# Shaping a nanobody against a Bacteroidota acylphosphatase

A lysine on a strand of the target, an acylphosphatase from Bacteroidota, offers a binder an interesting mixture: a charged tip, a hydrocarbon stem and a backbone available for hydrogen bonding.

Target sequence: MEQTISITISGLVQGVYYRHSTKEKALELGISGVVKNLPDGNVHILATGTADQLDELVHWCKQGPPHAKVKSVDVENLERQVFMSFVIQRS

Starting nanobody: EVQLVESGGGLVQPGGSLRLSCAASGFSISRYTYIGWVRRAPGKGEELVARIYVGDGSTSYADSVKGRFTISADISKNTAYLQMNSLRVEDTAVYYCARLIETLDDGSFDIAYWGQGTLVTVSS

The two are predicted to dock like this:
Amino acid sequence: MEQTISITISGLVQGVYYRHSTKEKALELGISGVVKNLPDGNVHILATGTADQLDELVHWCKQGPPHAKVKSVDVENLERQVFMSFVIQRS
Amino acid sequence: EVQLVESGGGLVQPGGSLRLSCAASGFSISRYTYIGWVRRAPGKGEELVARIYVGDGSTSYADSVKGRFTISADISKNTAYLQMNSLRVEDTAVYYCARLIETLDDGSFDIAYWGQGTLVTVSS
Repeated sequence: MEQTISITISGLVQGVYYRHSTKEKALELGISGVVKNLPDGNVHILATGTADQLDELVHWCKQGPPHAKVKSVDVENLERQVFMSFVIQRS
Repeated sequence: EVQLVESGGGLVQPGGSLRLSCAASGFSISRYTYIGWVRRAPGKGEELVARIYVGDGSTSYADSVKGRFTISADISKNTAYLQMNSLRVEDTAVYYCARLIETLDDGSFDIAYWGQGTLVTVSS
């Protein structure tokens, strides 16, 4: 059964390839959704997948790409949403 | 709007028990959620007495309450609980439910949302 989560990542997470690395990881896992930068400096993800796929994505988000310095990863469950693939959303 | 509403407080004699409930709305408690209970006694600071990571059920307790208090969560009811046994006069405080966020660099917790509080009075 697929579910949807919102992930908000804080820290030194913009300008460090976070969004592109998230897309690579999500596609590897079979997760659909979107990732974007927020005006406050955070990165935001909407992700739909199975519980196991989403757990792996959340675990990865705590590390991020090599140059990221992740401070926190905040996850909320949402009503299920359908996405066609995983994309980087520009503002 | 995110809300945390506590209930179950009241007057109890030393040695008694109370069960506090914390009903969440505006977000869903999930396996990714940290919930904590913070208390404030008159003239004293805040104390995080219990914390749970809902996903694996792992818990942490302040030394002052270890062995006496038990935190739990029920995803299906969107509710967290604090079972307080062997209550002492020193446990008299307003108890707040809180949604917590872990700070990964030092392992500390920030409070994302506070509840409104419920008063527990332990007195003979």

That lysine is Lys71. In the binder's CDR3 loop, Thr103 and Leu104 rest against it, Leu104 also bonding backbone to backbone, while Arg99 and Ile101 meet the target around Asp74. In CDR1, Arg31 and Tyr32 reach the target helix bearing Asp55, and Ser30 hydrogen-bonds to target Asn77.

All structures and outcomes here are computed predictions, not laboratory measurements. Each candidate is a substitution in the reference, the best design so far.

## E102G

Probably, E102G leaves the binder holding the target far less tightly. Binder Glu102 only grazes target Lys71 and Ser72, yet the glycine variant has no reliable pose. Lost contacts hardly explain this; glycine may make CDR3 too flexible. Glu102 stays.

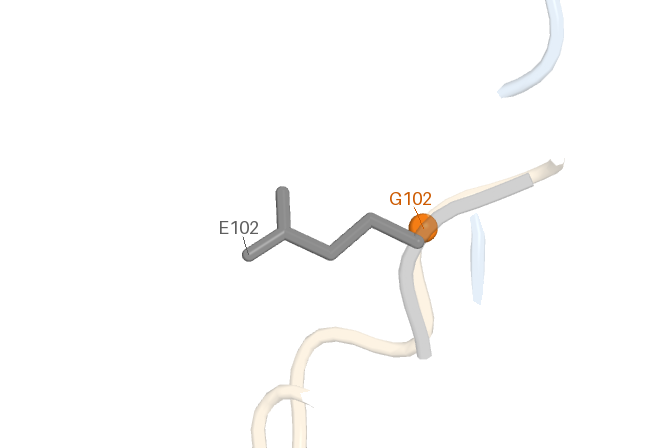
E102G, with no target residue near enough to draw; close-ups show old side chains in gray, new ones in orange and target residues in blue. Each close-up shows one of several predicted models, with close polar atoms joined by dashes; only those that persist from model to model count as bonds in the text.

## R31T

Upon R31T, the complex is predicted to form far less readily. Binder Arg31 makes a salt bridge with target Asp55, hydrogen-bonds to Gln3 and the Ala51 backbone, and lies against Ala51. Short, neutral threonine presumably cannot replace these interactions, and the variant cannot be placed with confidence. Arg31 is retained.

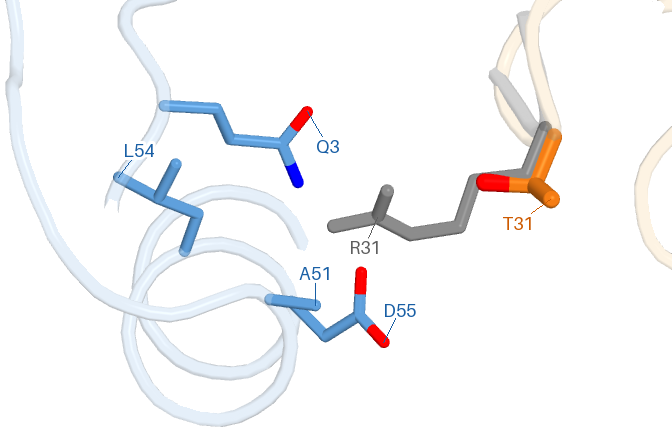
R31T beside target Gln3, Ala51, Leu54 and Asp55.

## R99K

Under R99K, the computed affinity moves upward. Lysine keeps arginine's salt bridges with target Asp74 and Glu76 but drops its hydrogen bond to the Val75 backbone. Binder Tyr113 gains a hydrogen bond to Glu76, while binder Ser30 loses its bond to Asn77. The smaller cation may fit this acidic patch better. This candidate becomes the reference.

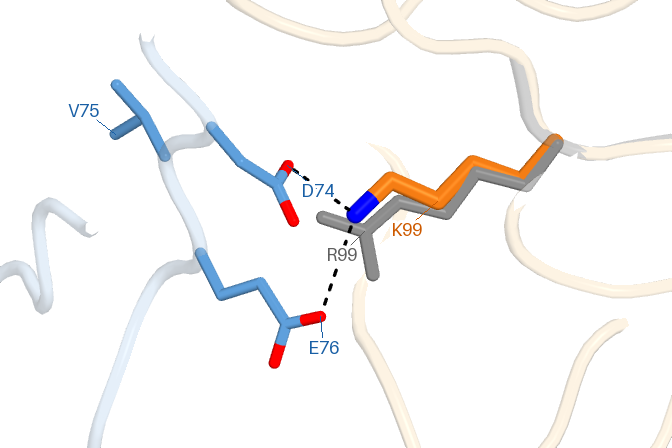
R99K with target Asp74, Val75 and Glu76.

## G107F

For the G107F variant, modelled binding deteriorates. Neither residue makes lasting contact with the target, but binder Leu104 loses its packing against target Ser72. A bulky ring in place of glycine may disturb the loop's shape, so that a neighbour pays the price. The reference stands.

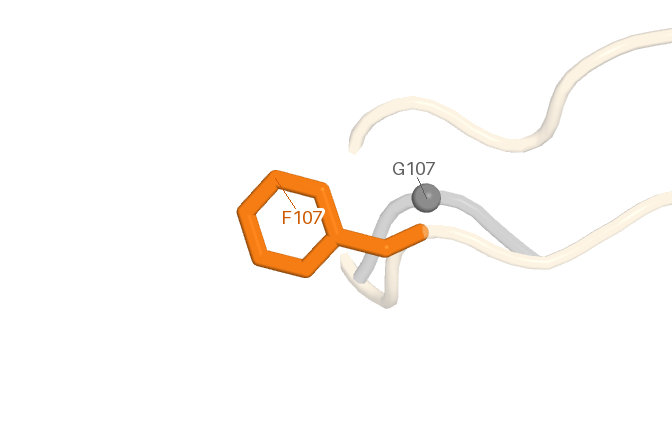
G107F, with no target residue within drawing distance.

## D105W

Predicted binding strength for D105W is higher than for the reference. Binder Asp105 merely brushes target Lys71, whereas tryptophan lies against Val70 and Lys71 and hydrogen-bonds to the Val70 backbone. A broad ring apparently gains more from the valine and the lysine's stem than aspartate does from the nearby charge. D105W is carried forward with R99K.

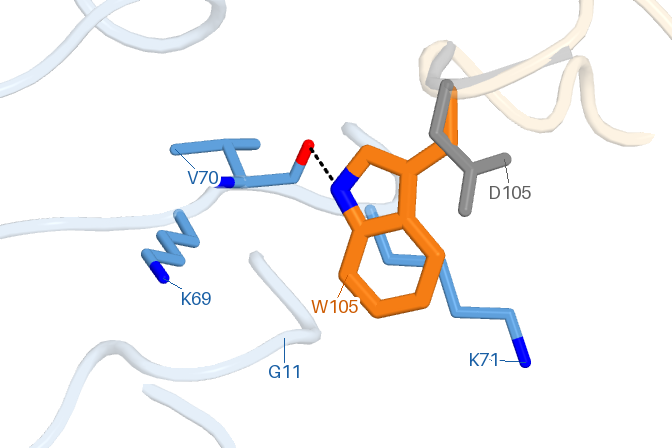
D105W among target Gly11, Lys69, Val70 and Lys71.

## S28H

With S28H, the binder is expected to hold the target about as strongly as before. Histidine settles against target Asn77, which serine scarcely reaches. An added contact need not bring a net gain, perhaps because polar groups must shed water to make it. Ser28 stays.

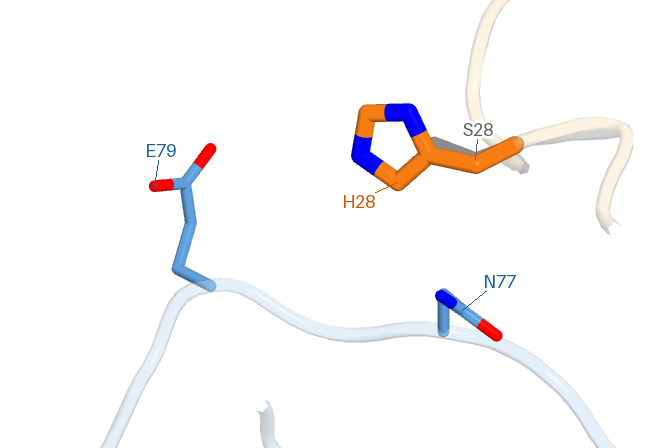
S28H near target Asn77 and Glu79.

## F27N

F27N probably leaves the binder attached less tightly. Binder Phe27 has only marginal contact with target Glu76, and asparagine gains a backbone-mediated hydrogen bond with Asn77. The interface does not explain the decline; the ring may support CDR1 from within the nanobody. Phe27 is kept.

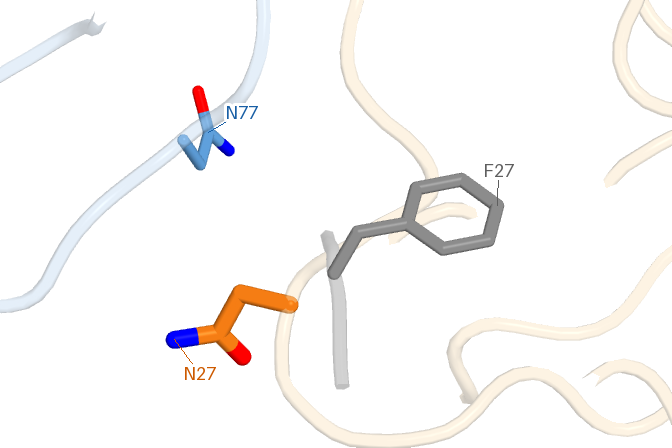
F27N near target Asn77, with the old binder superimposed on the new pose.

## T103W

Upon T103W, the modelled complex forms much less readily. Threonine and tryptophan each rest on target Lys71, so the contacts give no clear reason. The large ring may be hard to accommodate without straining the loop. The substitution is dropped.

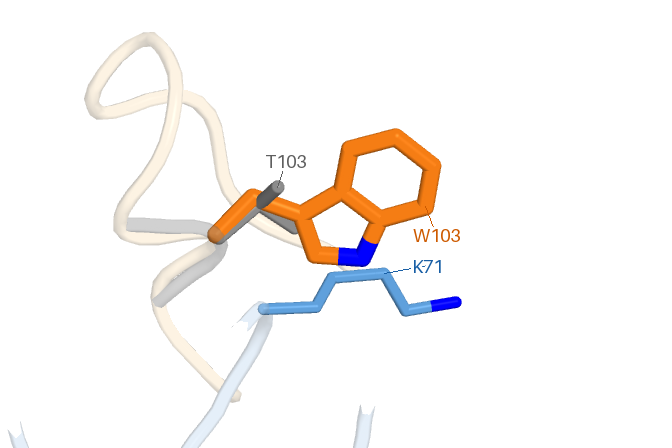
T103W against target Lys71.

## W105E

Under W105E, the predicted affinity moves downward. Glutamate finds no stable contact, giving up tryptophan's packing against target Val70 and Lys71 and its bond to the Val70 backbone. Binder Leu104 now reaches Val70, apparently without making up the loss. An acid near a lysine does not guarantee a salt bridge. Trp105 remains.

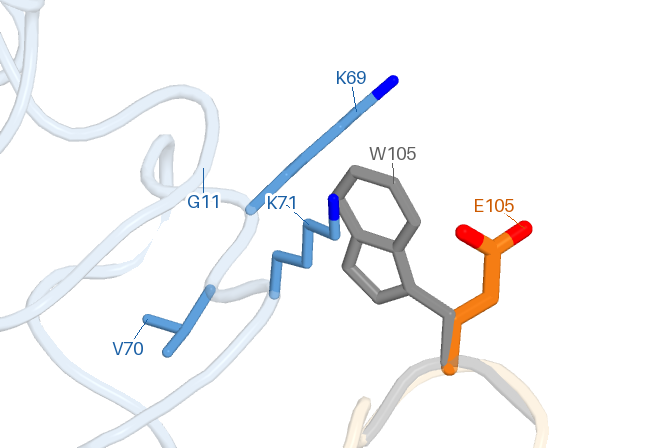
W105E with target Gly11, Lys69, Val70 and Lys71.

## K99D

For the K99D variant, binding probably deteriorates sharply. Binder Lys99 pairs with target Asp74 and Glu76, whereas the aspartate variant yields no trustworthy pose. Reversing the charge likely turns attraction into repulsion. The reference keeps Lys99.

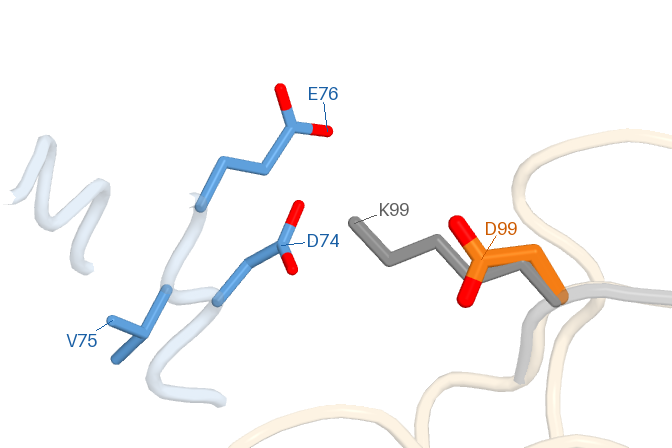
K99D by target Asp74, Val75 and Glu76, with the variant superimposed on the earlier design's pose.

## T103V

Computed binding strength for T103V is higher than for the reference. Valine leans on target Lys71 just as threonine does. It has nearly the same shape, with a methyl replacing the hydroxyl, and plausibly suits the lysine's nonpolar stem without tryptophan's bulk. T103V joins R99K and D105W in the reference.

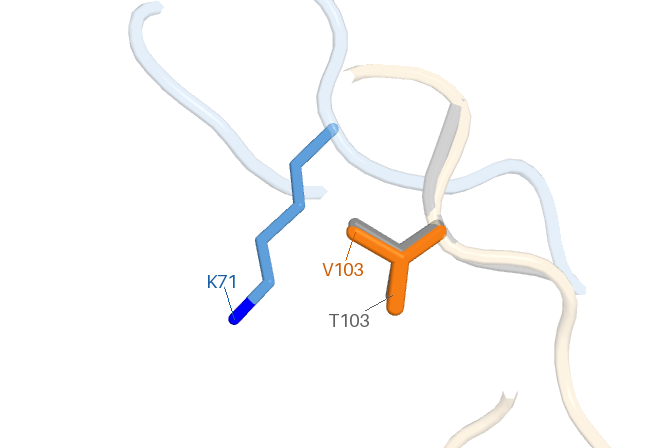
T103V against target Lys71.

## E102L

Given E102L, the nanobody is expected to bind about as strongly as the reference. Leucine, like glutamate, only skims target Lys71 and Ser72, while binder Leu104 adds contact with Val70. The charge thus seems dispensable, which supports backbone flexibility as the trouble with glycine. Glu102 stays.

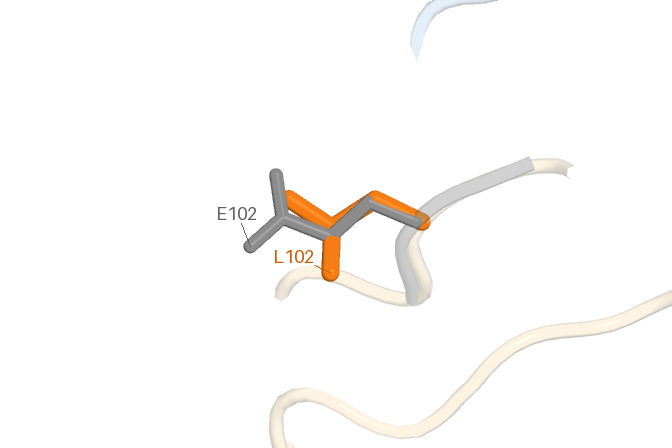
E102L, with no target residue close enough to show.

## Y32P

Probably, Y32P leaves the nanobody binding far less tightly. Binder Tyr32 hydrogen-bonds to target Asp55 and nestles against Asp55, Val58 and Val75; proline keeps only Val75. Binder Arg31 also loses its bond to target Gln3, although binder Ser28 and Ser30 gain interactions with Asn77. Losing the ring's reach to the helix likely matters, and proline may distort CDR1. The reference is unchanged.

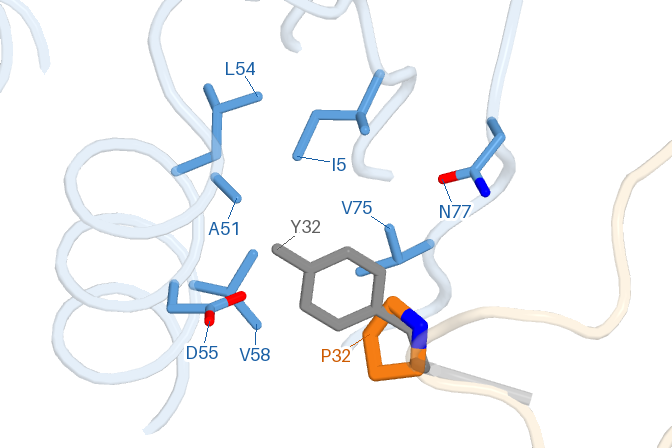
Y32P among target residues including Asp55, Val58, Val75 and Asn77.

## Y32T

Upon Y32T, the complex is predicted to form far less readily. Threonine still meets target Val58 and Val75 but loses Asp55. Binder Arg31 trades its hydrogen bonds to target Gln3 and Ala51 for a salt bridge with Asp52, and binder Leu104 leaves Ser72. New hydrogen bonds from binder Ser30 to Asn77 and binder Lys99 to the Val75 backbone do not appear to compensate. A hydroxyl seems insufficient without tyrosine's length and surface. Tyr32 is retained.

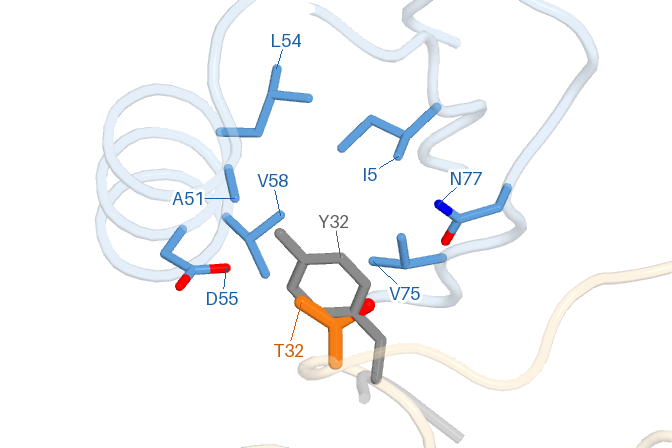
Y32T among target residues including Ala51, Asp55, Val58 and Val75.

## W105Y

Under W105Y, the modelled affinity hardly moves. In the current reference, Trp105 covers target Gly11, Val70 and Lys71. Tyrosine covers Lys69, Val70 and Lys71, bonding to the backbone of Lys69 instead of Val70, and binder Asp110 gains a salt bridge with Lys71. Either ring, each carrying a hydrogen-bond donor, seems to serve. Trp105 stays.

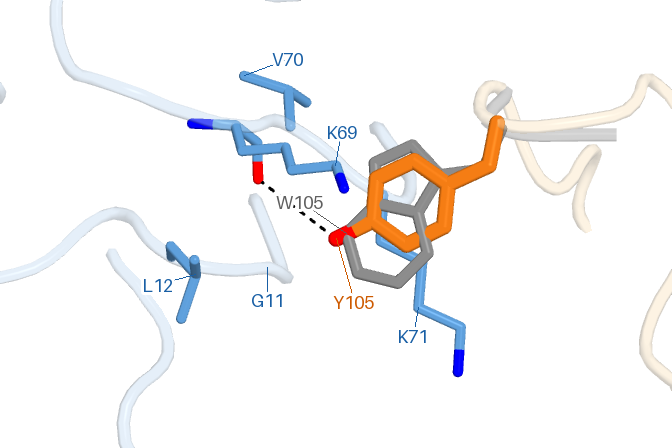
W105Y with target Gly11, Leu12, Lys69, Val70 and Lys71.

## R31T in the R99K/T103V/D105W background

For this R31T variant, predicted binding deteriorates. Arginine's interactions with target Gln3, Ala51 and Asp55 disappear, and threonine forms nothing persistent, though binder Ser30 regains its hydrogen bond to Asn77. The penalty is milder than in the starting design, perhaps because the revised CDR3 helps hold the pose. Arg31 is kept.

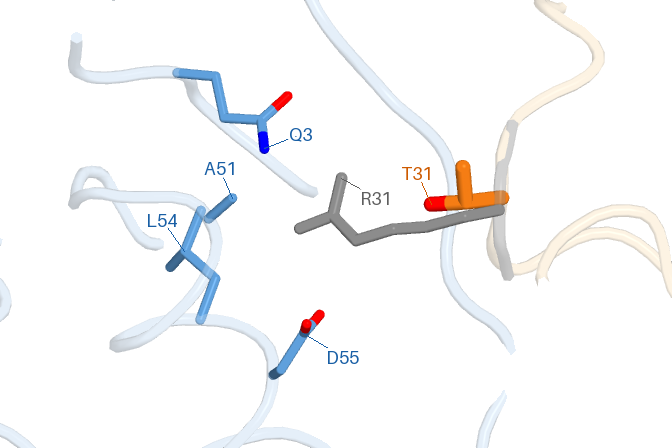
R31T near target Gln3, Ala51, Leu54 and Asp55.

## The resulting design and what the target wants

The best design overall is R99K/T103V/D105W, predicted to bind far better than the starting nanobody, with a confidently modelled interface.

Final sequence: EVQLVESGGGLVQPGGSLRLSCAASGFSISRYTYIGWVRRAPGKGEELVARIYVGDGSTSYADSVKGRFTISADISKNTAYLQMNSLRVEDTAVYYCAKLIEVLWDGSFDIAYWGQGTLVTVSS

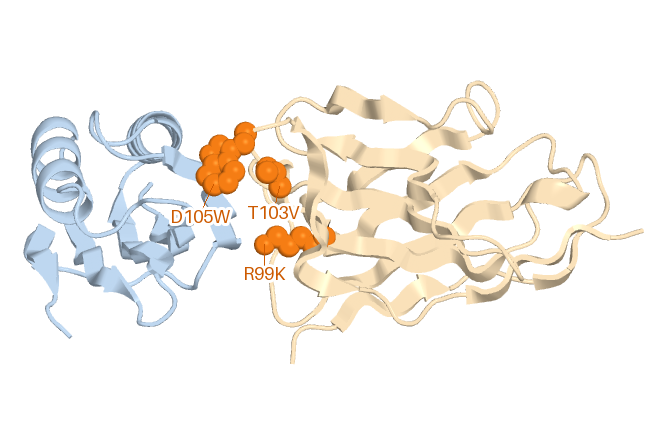
The whole final complex, with the target pale blue, the binder pale orange and side chains that differ from the start as orange spheres.

At the target helix around Asp55, the predictions favor long side chains in CDR1: arginine at binder position 31 for charge and hydrogen bonding, and tyrosine at 32 to span Asp55, Val58 and Val75. Opposite target Asp74 and Glu76, they favor a cation at binder position 99, lysine over arginine, accompanied by binder Ile101 and Tyr113.

Around target Lys71, they favor nonpolar packing and hydrogen bonds to the backbone. The binder supplies these through a compact valine at 103, leucine at 104, and tryptophan or tyrosine at 105.

The predictions disfavor acids at binder positions 99 and 105, short side chains at 31 and 32, and a bulky ring at 103. They also argue against glycine at 102, phenylalanine at 107 and asparagine at 27, positions that have little contact with the target but may shape the loops that do.